Q: The target is a thermonuclease from Microbulbifer: MKKLLLLCVFSTTLQAAPLTNFQIIDGDTVHGYIGSEYTEIRLQCIDAPETYPSTQSHGPESTQTLIDLLSYGPVDFQSTGRDQYGRETGYLFVNGYNINQEMVARGAAWNYAYYCGNKFELEQDIAYYSNLGLWEDSAPKDPYCFRKNLDRDFCYYNPENNFVLDD

The starting minibinder is: KKKELTKEDKEIIEEAKEKLKEKIEEAAKNKKDFFLGFPLTQIMYEALMDLFEKLKGSKVSDKYLIRELSQVFQEVRKSI

Folding the sequences together gives this model.
């Protein structure tokens, strides 16, 4: 008997699940159902301009971008864990495209470097150099800094420090 | 004492920019919202990965290449 028949490659295809009856709260927050369970979702690795309690420039536009992106097909959610507030964290997918990634590429959210390092920095650079969304402003402020009323160097994105050639 | 781009690197970069311009212009003829939605990252990703491969072993920084191609996208969007 050949043992080759026992080599079943099992996909972990159960990592993402349909998100239904959902409401977009803001550019990085969605509430909806995974099966029968009401679920509060925080889009991982992105930080959207604020809409509450104070509205940051491009906050409403960020929310509308998420509404538009999620309208293009069924939404799947891939959970990565829970945050300190009990929300599910993770990634949203439509037609196989990562919506968290698209939000950054369109200038609808920042790459959340504190939690995720440079995960969506490429997309942020594309949006920055293309003047998309929030990068239309002359000095966009990190949403954390907006919430905390901070005005420090780390509140502003400055990719221009790179040399044309690597060291 | 900066080193400048080689002639070969400049030619590769300019060809990539022209190819990207053509792809964006062709995609813009399609007025579907899907182009404005999902193809953006795919178009840019394909162009950048091809350019990175062609400049494999060069000292040209990735951030510079990202800037150069992204500026083409900005320029073409404004003209459409």
């Amino acid at each position: 008997m050949k043992k080759l028949l026992l080599l079943c490659v099992f996909s972990t295809t159960l990592q993402a699940a349909p998100l239904t009856n959902f409401q977009i709260i803001d550019g990085d927050t969605v509430h909806g159902y995974i099966g029968s369970e009401y679920t509060e979702i925080r889009l991982q690795c992105i930080d959207a301009p604020e809409t509450y309690p104070s509205t940051q420039s491009h906050g409403p536009e960020s929310t509308q971008t998420l509404i538009d992106l999620l309208s293009y097909g069924p939404v799947d959610f891939q959970s990565t864990g829970r945050d300190q507030y009990g929300r599910e964290t993770g990634y949203l997918f439509v037609n196989g495209y990562n919506i968290n990634q698209e939000m950054v590429a369109r200038g609808a959210a920042w790459n959340y470097a504190y939690y995720c390092g440079n995960k969506f920095e490429l997309e942020q650079d594309i949006a920055y150099y293309s003047n998309l969304g929030l990068w239309e402003d002359s000095a966009p402020k990190d949403p954390y800094c907006f919430r905390k009323n901070l005005d420090r160097d780390f509140c502003y994105y400055n990719p221009e420090n790179n040399f044309v050639l690597d060291d | 004492k900066k080193k400048e781009l080689t002639k070969e690197d400049k030619e590769i970069i300019e060809e990539a920019k022209e190819k990207l311009k053509e792809k964006i212009e062709e995609a813009a003829k399609n007025k579907k919202d899907f182009f404005l939605g999902f193809p953006l990252t795919q178009i840019m990703y394909e162009a950048l990965m091809d350019l990175f491969e062609k400049l494999k072993g060069s000292k040209v920084s990735d951030k510079y290449l990202i800037r150069e191609l992204s500026q083409v996208f900005q320029e073409v969007r404004k003209s459409i």

A: Every structure and effect on binding here is a model's prediction, with no assay behind it.

Q: The first trial changes binder isoleucine 66 to valine, in helix 3. What happens?

A: It is predicted to be harmless. The smaller branched side chain still rests against target Leu122 and Asp125 and adds Ile126. With no advantage, the starting design remains the incumbent.

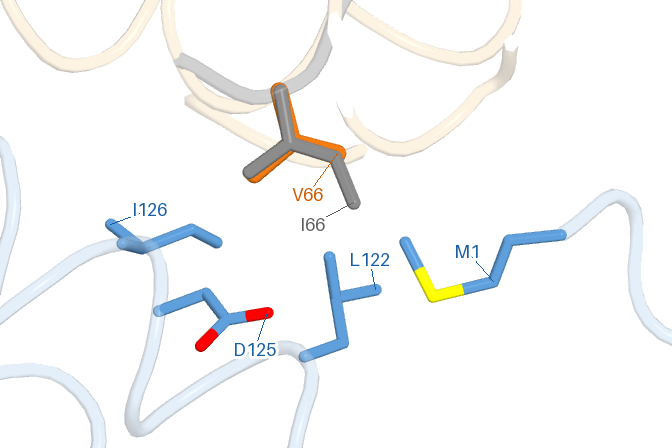
Isoleucine 66 to valine beside target Leu122, Asp125 and Ile126, with the old side chain gray, the new one orange and target residues blue. Each close-up shows one of several predicted models, with close polar atoms joined by dashes; the text goes by what most predictions agree on, which may be fewer bonds.

Q: What about aspartate 33 to serine, in helix 2?

A: The predicted effect is neutral. Neither residue makes a lasting contact with the target, and Asp33 stays.

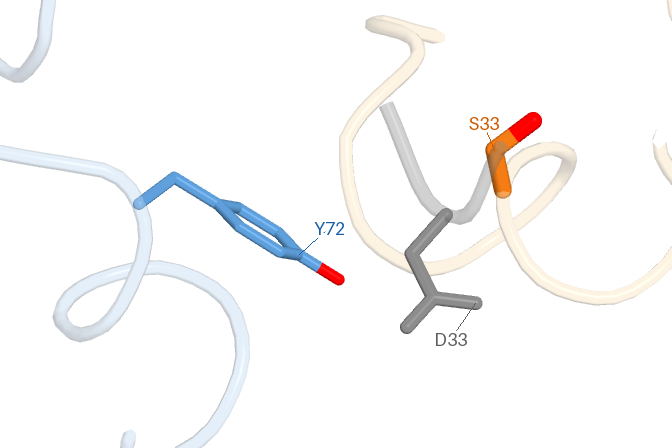
Aspartate 33 to serine, with target Tyr72.

Q: And phenylalanine 35 to glutamate, in the same helix?

A: This is predicted to be helpful and becomes the incumbent. Neither side chain steadily touches the target, so direct contacts don't explain it. Glutamate may suit an exposed position better than an oily ring.

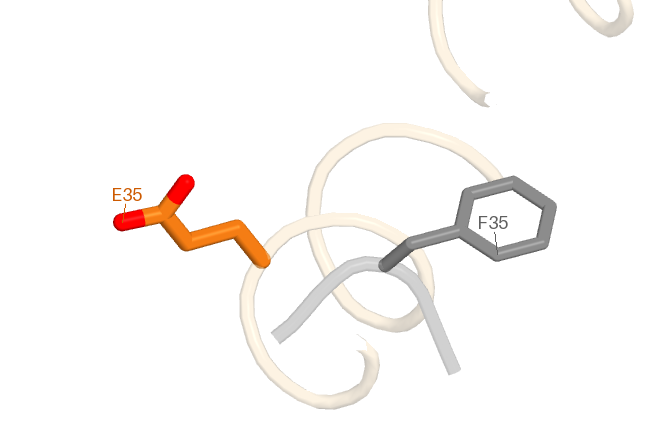
Phenylalanine 35 to glutamate, with no target residue close enough to draw.

Q: How do lysine 1 to methionine and arginine 67 to lysine fare together?

A: The predicted effect is positive, and both are carried forward. Met1 only grazes target Asp167. Arg67 lay against target Tyr129 and Phe163; Lys67 keeps Tyr129 and forms a salt bridge with Glu160. Binder Phe34 also gains a backbone hydrogen bond to target Arg106. Neither change can be credited alone.

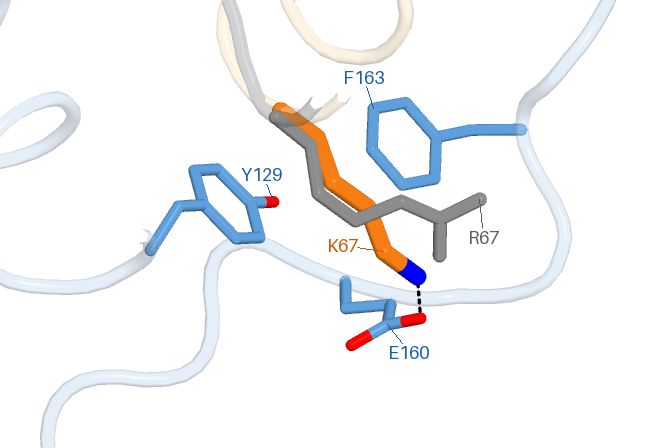
Arginine 67 to lysine, with target Tyr129, Glu160 and Phe163.

Q: What does lysine 3 to tyrosine do in the opening loop?

A: It is predicted to be harmful, so Lys3 stays. The ring sits on target Leu165, which lysine only brushed, but binder Phe34 loses its contacts with target Leu69 and the bond to Arg106. The local gain may not offset those losses.

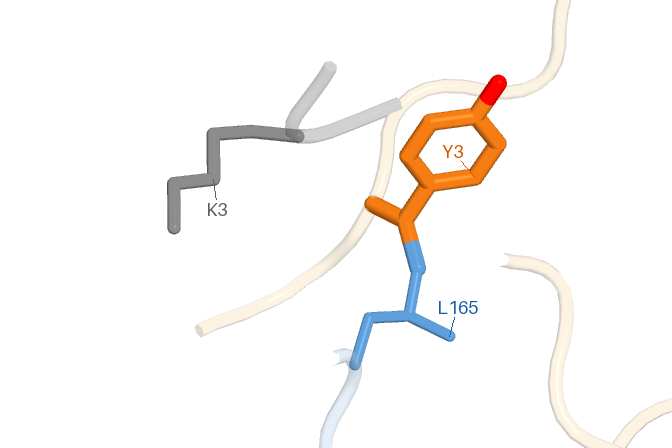
Lysine 3 to tyrosine, with target Leu165.

Q: And tyrosine 64 to methionine, in helix 3?

A: The change is predicted to be harmless, though the incumbent stands. Tyrosine leaned on target Val164, while methionine finds no steady partner, and binder Lys59 and Ser61 each lose a hydrogen bond. The ring appears dispensable.

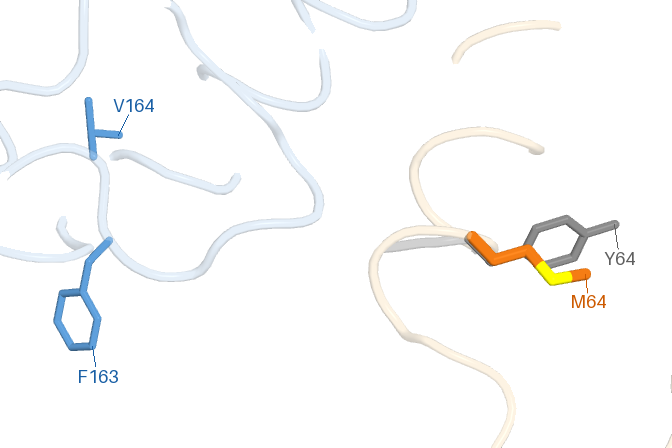
Tyrosine 64 to methionine, with target Phe163 and Val164.

Q: What about lysine 59 to threonine with valine 60 to isoleucine, in the loop before helix 3?

A: Their predicted effect is negative, and both are dropped. Lys59 lay against target Leu165 and bonded backbone to backbone with Asp166, while Val60 skimmed that stretch. Neither replacement holds a contact. The loop may sit differently, but either change could be responsible.

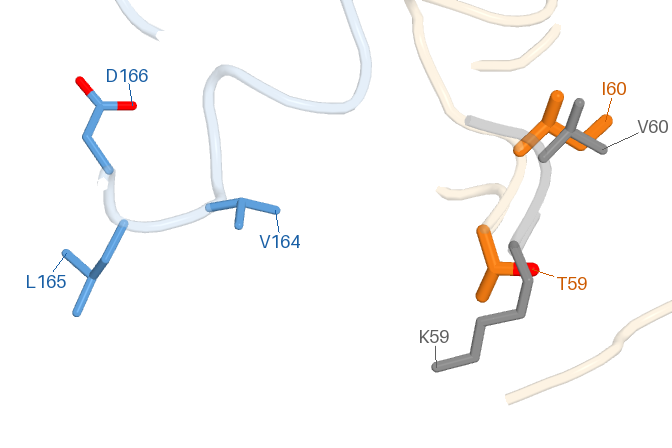
Lysine 59 to threonine and valine 60 to isoleucine, with target Val164, Leu165 and Asp166.

Q: How does lysine 63 to leucine fare in helix 3?

A: It is predicted to be harmful and is discarded. Lysine formed salt bridges with target Glu121 and Asp125 and a hydrogen bond with Tyr157. Leucine nestles against target Tyr129, Pro159, Glu160 and Phe163, but packing apparently cannot replace a positive charge in this acidic patch.

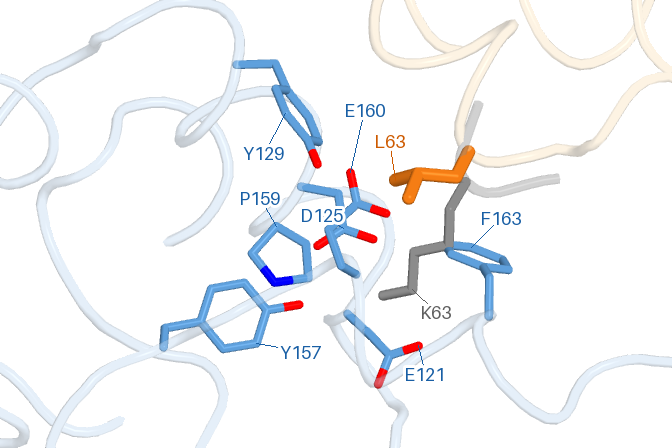
Lysine 63 to leucine, with target Glu121, Asp125, Tyr129, Tyr157, Pro159, Glu160 and Phe163.

Q: And lysine 67 to valine?

A: The predicted effect is negative, so Lys67 stays. Valine still meets target Tyr129 but cannot pair with Glu160. Losing the charge probably matters, and valine is also a poorer helix former.

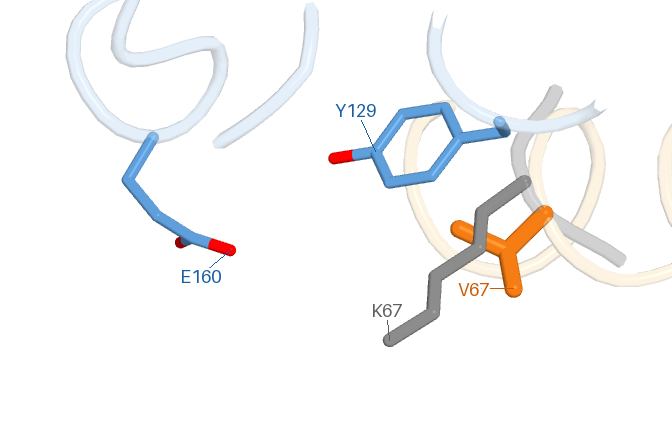
Lysine 67 to valine, with target Tyr129 and Glu160.

Q: What follows from phenylalanine 38 to aspartate, in helix 2?

A: This is predicted to be harmful and is not kept. The ring sat among target Leu69, Tyr72, Tyr97, Ile99 and Glu102, and aspartate holds none of them. A short, charged side chain seems ill suited to this largely hydrophobic pocket.

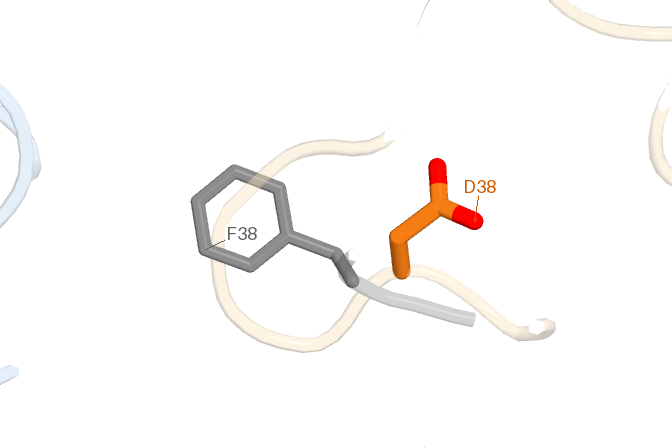
Phenylalanine 38 to aspartate, with the old binder laid onto the new pose and no target residue close enough to draw.

Q: What about serine 61 to asparagine together with lysine 67 to glutamate?

A: The predicted effect is strongly negative, and the incumbent stands. Ser61 hydrogen-bonded to the backbone of target Phe163 and Val164; asparagine loses both bonds. Glu67 keeps target Tyr129 but puts a negative charge beside Glu160, replacing attraction with likely repulsion. Their shares cannot be separated.

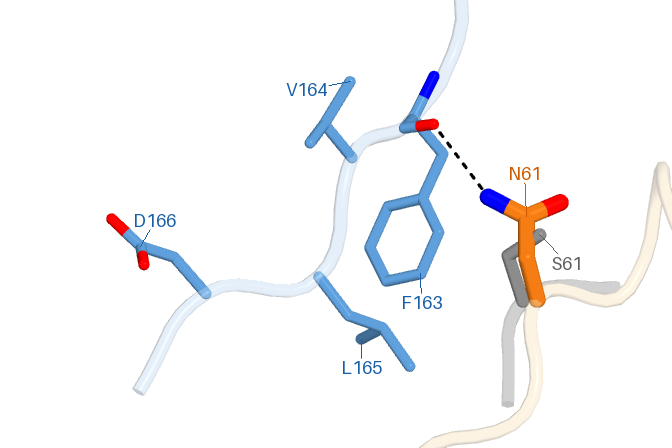
Serine 61 to asparagine, with target Phe163, Val164, Leu165 and Asp166.

Q: And lysine 59 to tyrosine with phenylalanine 73 to methionine, in helix 3?

A: The pair is predicted to be harmful, so neither is adopted. Tyr59 keeps target Leu165 but loses the backbone bond to Asp166. Met73 only brushes target Ser130 and Leu132, where the ring sat firmly. Either loss could contribute.

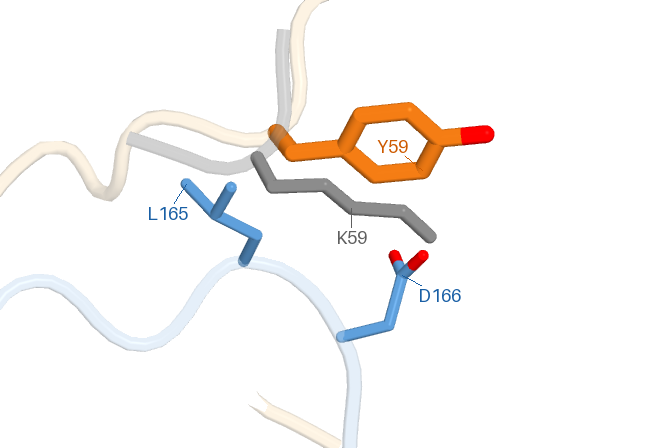
Lysine 59 to tyrosine, with target Leu165 and Asp166.

Q: What does tyrosine 64 to asparagine do?

A: Its predicted effect is negative, and Tyr64 remains. Asparagine gives up target Val164 and just grazes Leu165. Methionine lost Val164 without penalty, so asparagine's polarity or weak helix preference is the likelier cause.

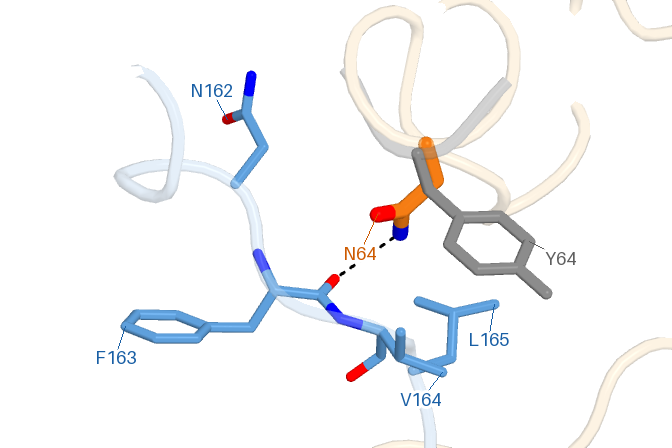
Tyrosine 64 to asparagine, with target Asn162, Phe163, Val164 and Leu165.

Q: How about serine 70 to leucine, in helix 3?

A: It is predicted to be very harmful and is set aside. Serine lay against target Tyr129, with a backbone hydrogen bond to Ser130. Leucine keeps Tyr129 and reaches Ile126, but that bond disappears, as do several farther away. Its bulk probably displaces a closely fitted helix.

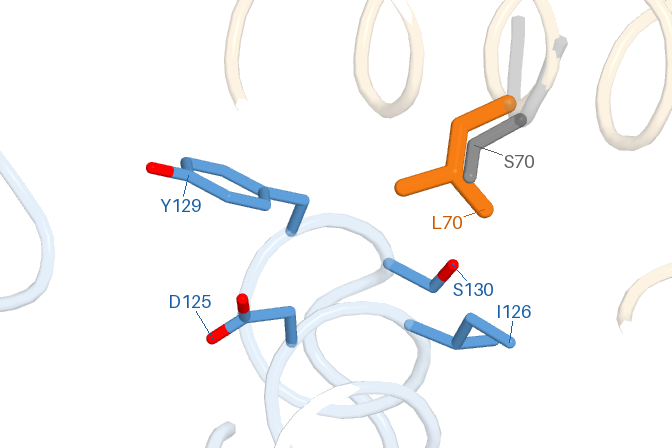
Serine 70 to leucine near target Asp125, Ile126, Tyr129 and Ser130, with the old binder laid onto the new pose.

Q: And tyrosine 45 to isoleucine, in helix 2?

A: The predicted effect is positive, giving a new incumbent. Tyrosine touched target Leu122; isoleucine meets both Leu122 and Glu123, while binder Phe73 trades target Ser130 for Ile126. A compact hydrophobic side chain may fit this target helix better.

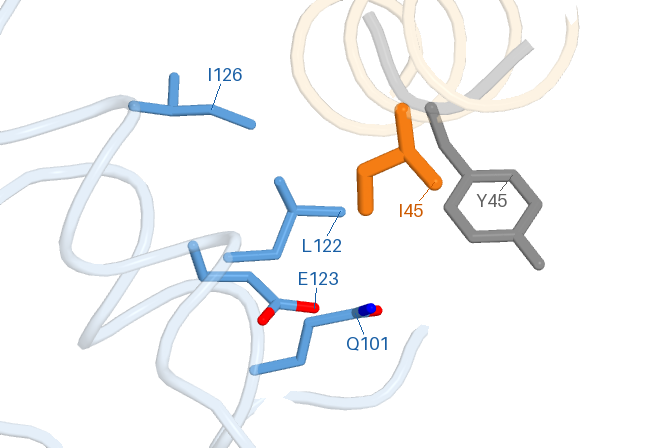
Tyrosine 45 to isoleucine, with target Gln101, Leu122, Glu123 and Ile126.

Q: What about leucine 36 to phenylalanine with phenylalanine 52 to leucine, both in helix 2?

A: Together they are predicted to be harmful, and both are dropped. Phe36 keeps target Tyr72 and adds a backbone bond to Arg106, while position 52 loses its faint touch on Leu122. Binder Ile66 and Phe73 both leave target Ile126, which may be the cost, though neither change can be singled out.

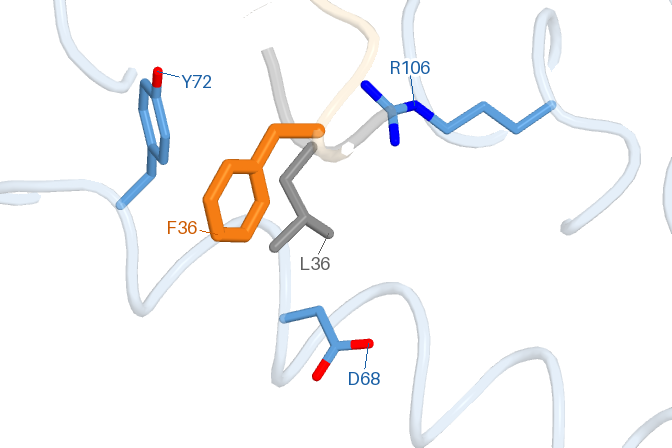
Leucine 36 to phenylalanine, with target Asp68, Tyr72 and Arg106.

Q: And phenylalanine 73 to tyrosine?

A: This is predicted to be helpful and is kept. Both rings rest on target Ile126, and binder Phe34 regains its backbone bond to target Arg106. The hydroxyl has no evident partner, so local contacts leave the gain unexplained.

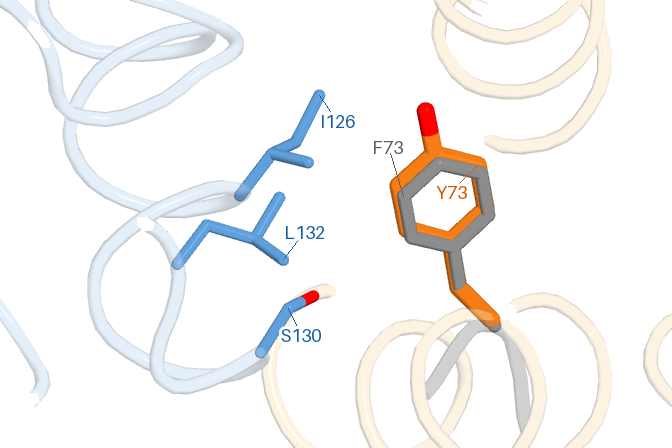
Phenylalanine 73 to tyrosine, with target Ile126, Ser130 and Leu132.

Q: Which design comes out best overall?

A: This incumbent, carrying Met1, Glu35, Ile45, Lys67 and Tyr73. It is predicted to be much better than the start, with a confidently modelled interface: MKKELTKEDKEIIEEAKEKLKEKIEEAAKNKKDFELGFPLTQIMIEALMDLFEKLKGSKVSDKYLIKELSQVYQEVRKSI

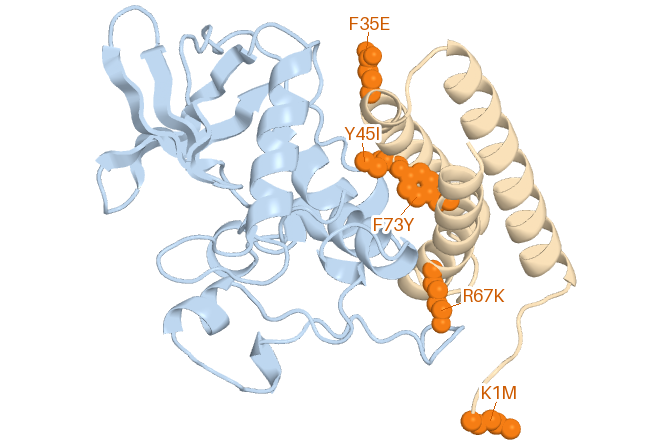
The final complex, with the target pale blue, the binder pale orange and side chains that differ from the start as orange spheres.

Q: What does this target want from a binder?

A: The predictions favor hydrophobic anchors on helix 2: Phe38 in the pocket around target Tyr72, Tyr97 and Ile99, and a compact Ile45 against target Leu122. Binder Met44, Leu48, Ile66 and Tyr73 gather on target Ile126, with valine tolerated at 66.

On helix 3, they favor Lys63 facing target Glu121 and Asp125, a small residue at 70, and lysine at 67, although its salt bridge to target Glu160 is absent from the final model. Binder Lys59 and Ser61 hold the target's tail by its backbone, though both were changed only in pairs.

The models argue against aspartate at 38, removing the positive charge at 63 or 67, tyrosine at 3, asparagine at 64 and bulk at 70.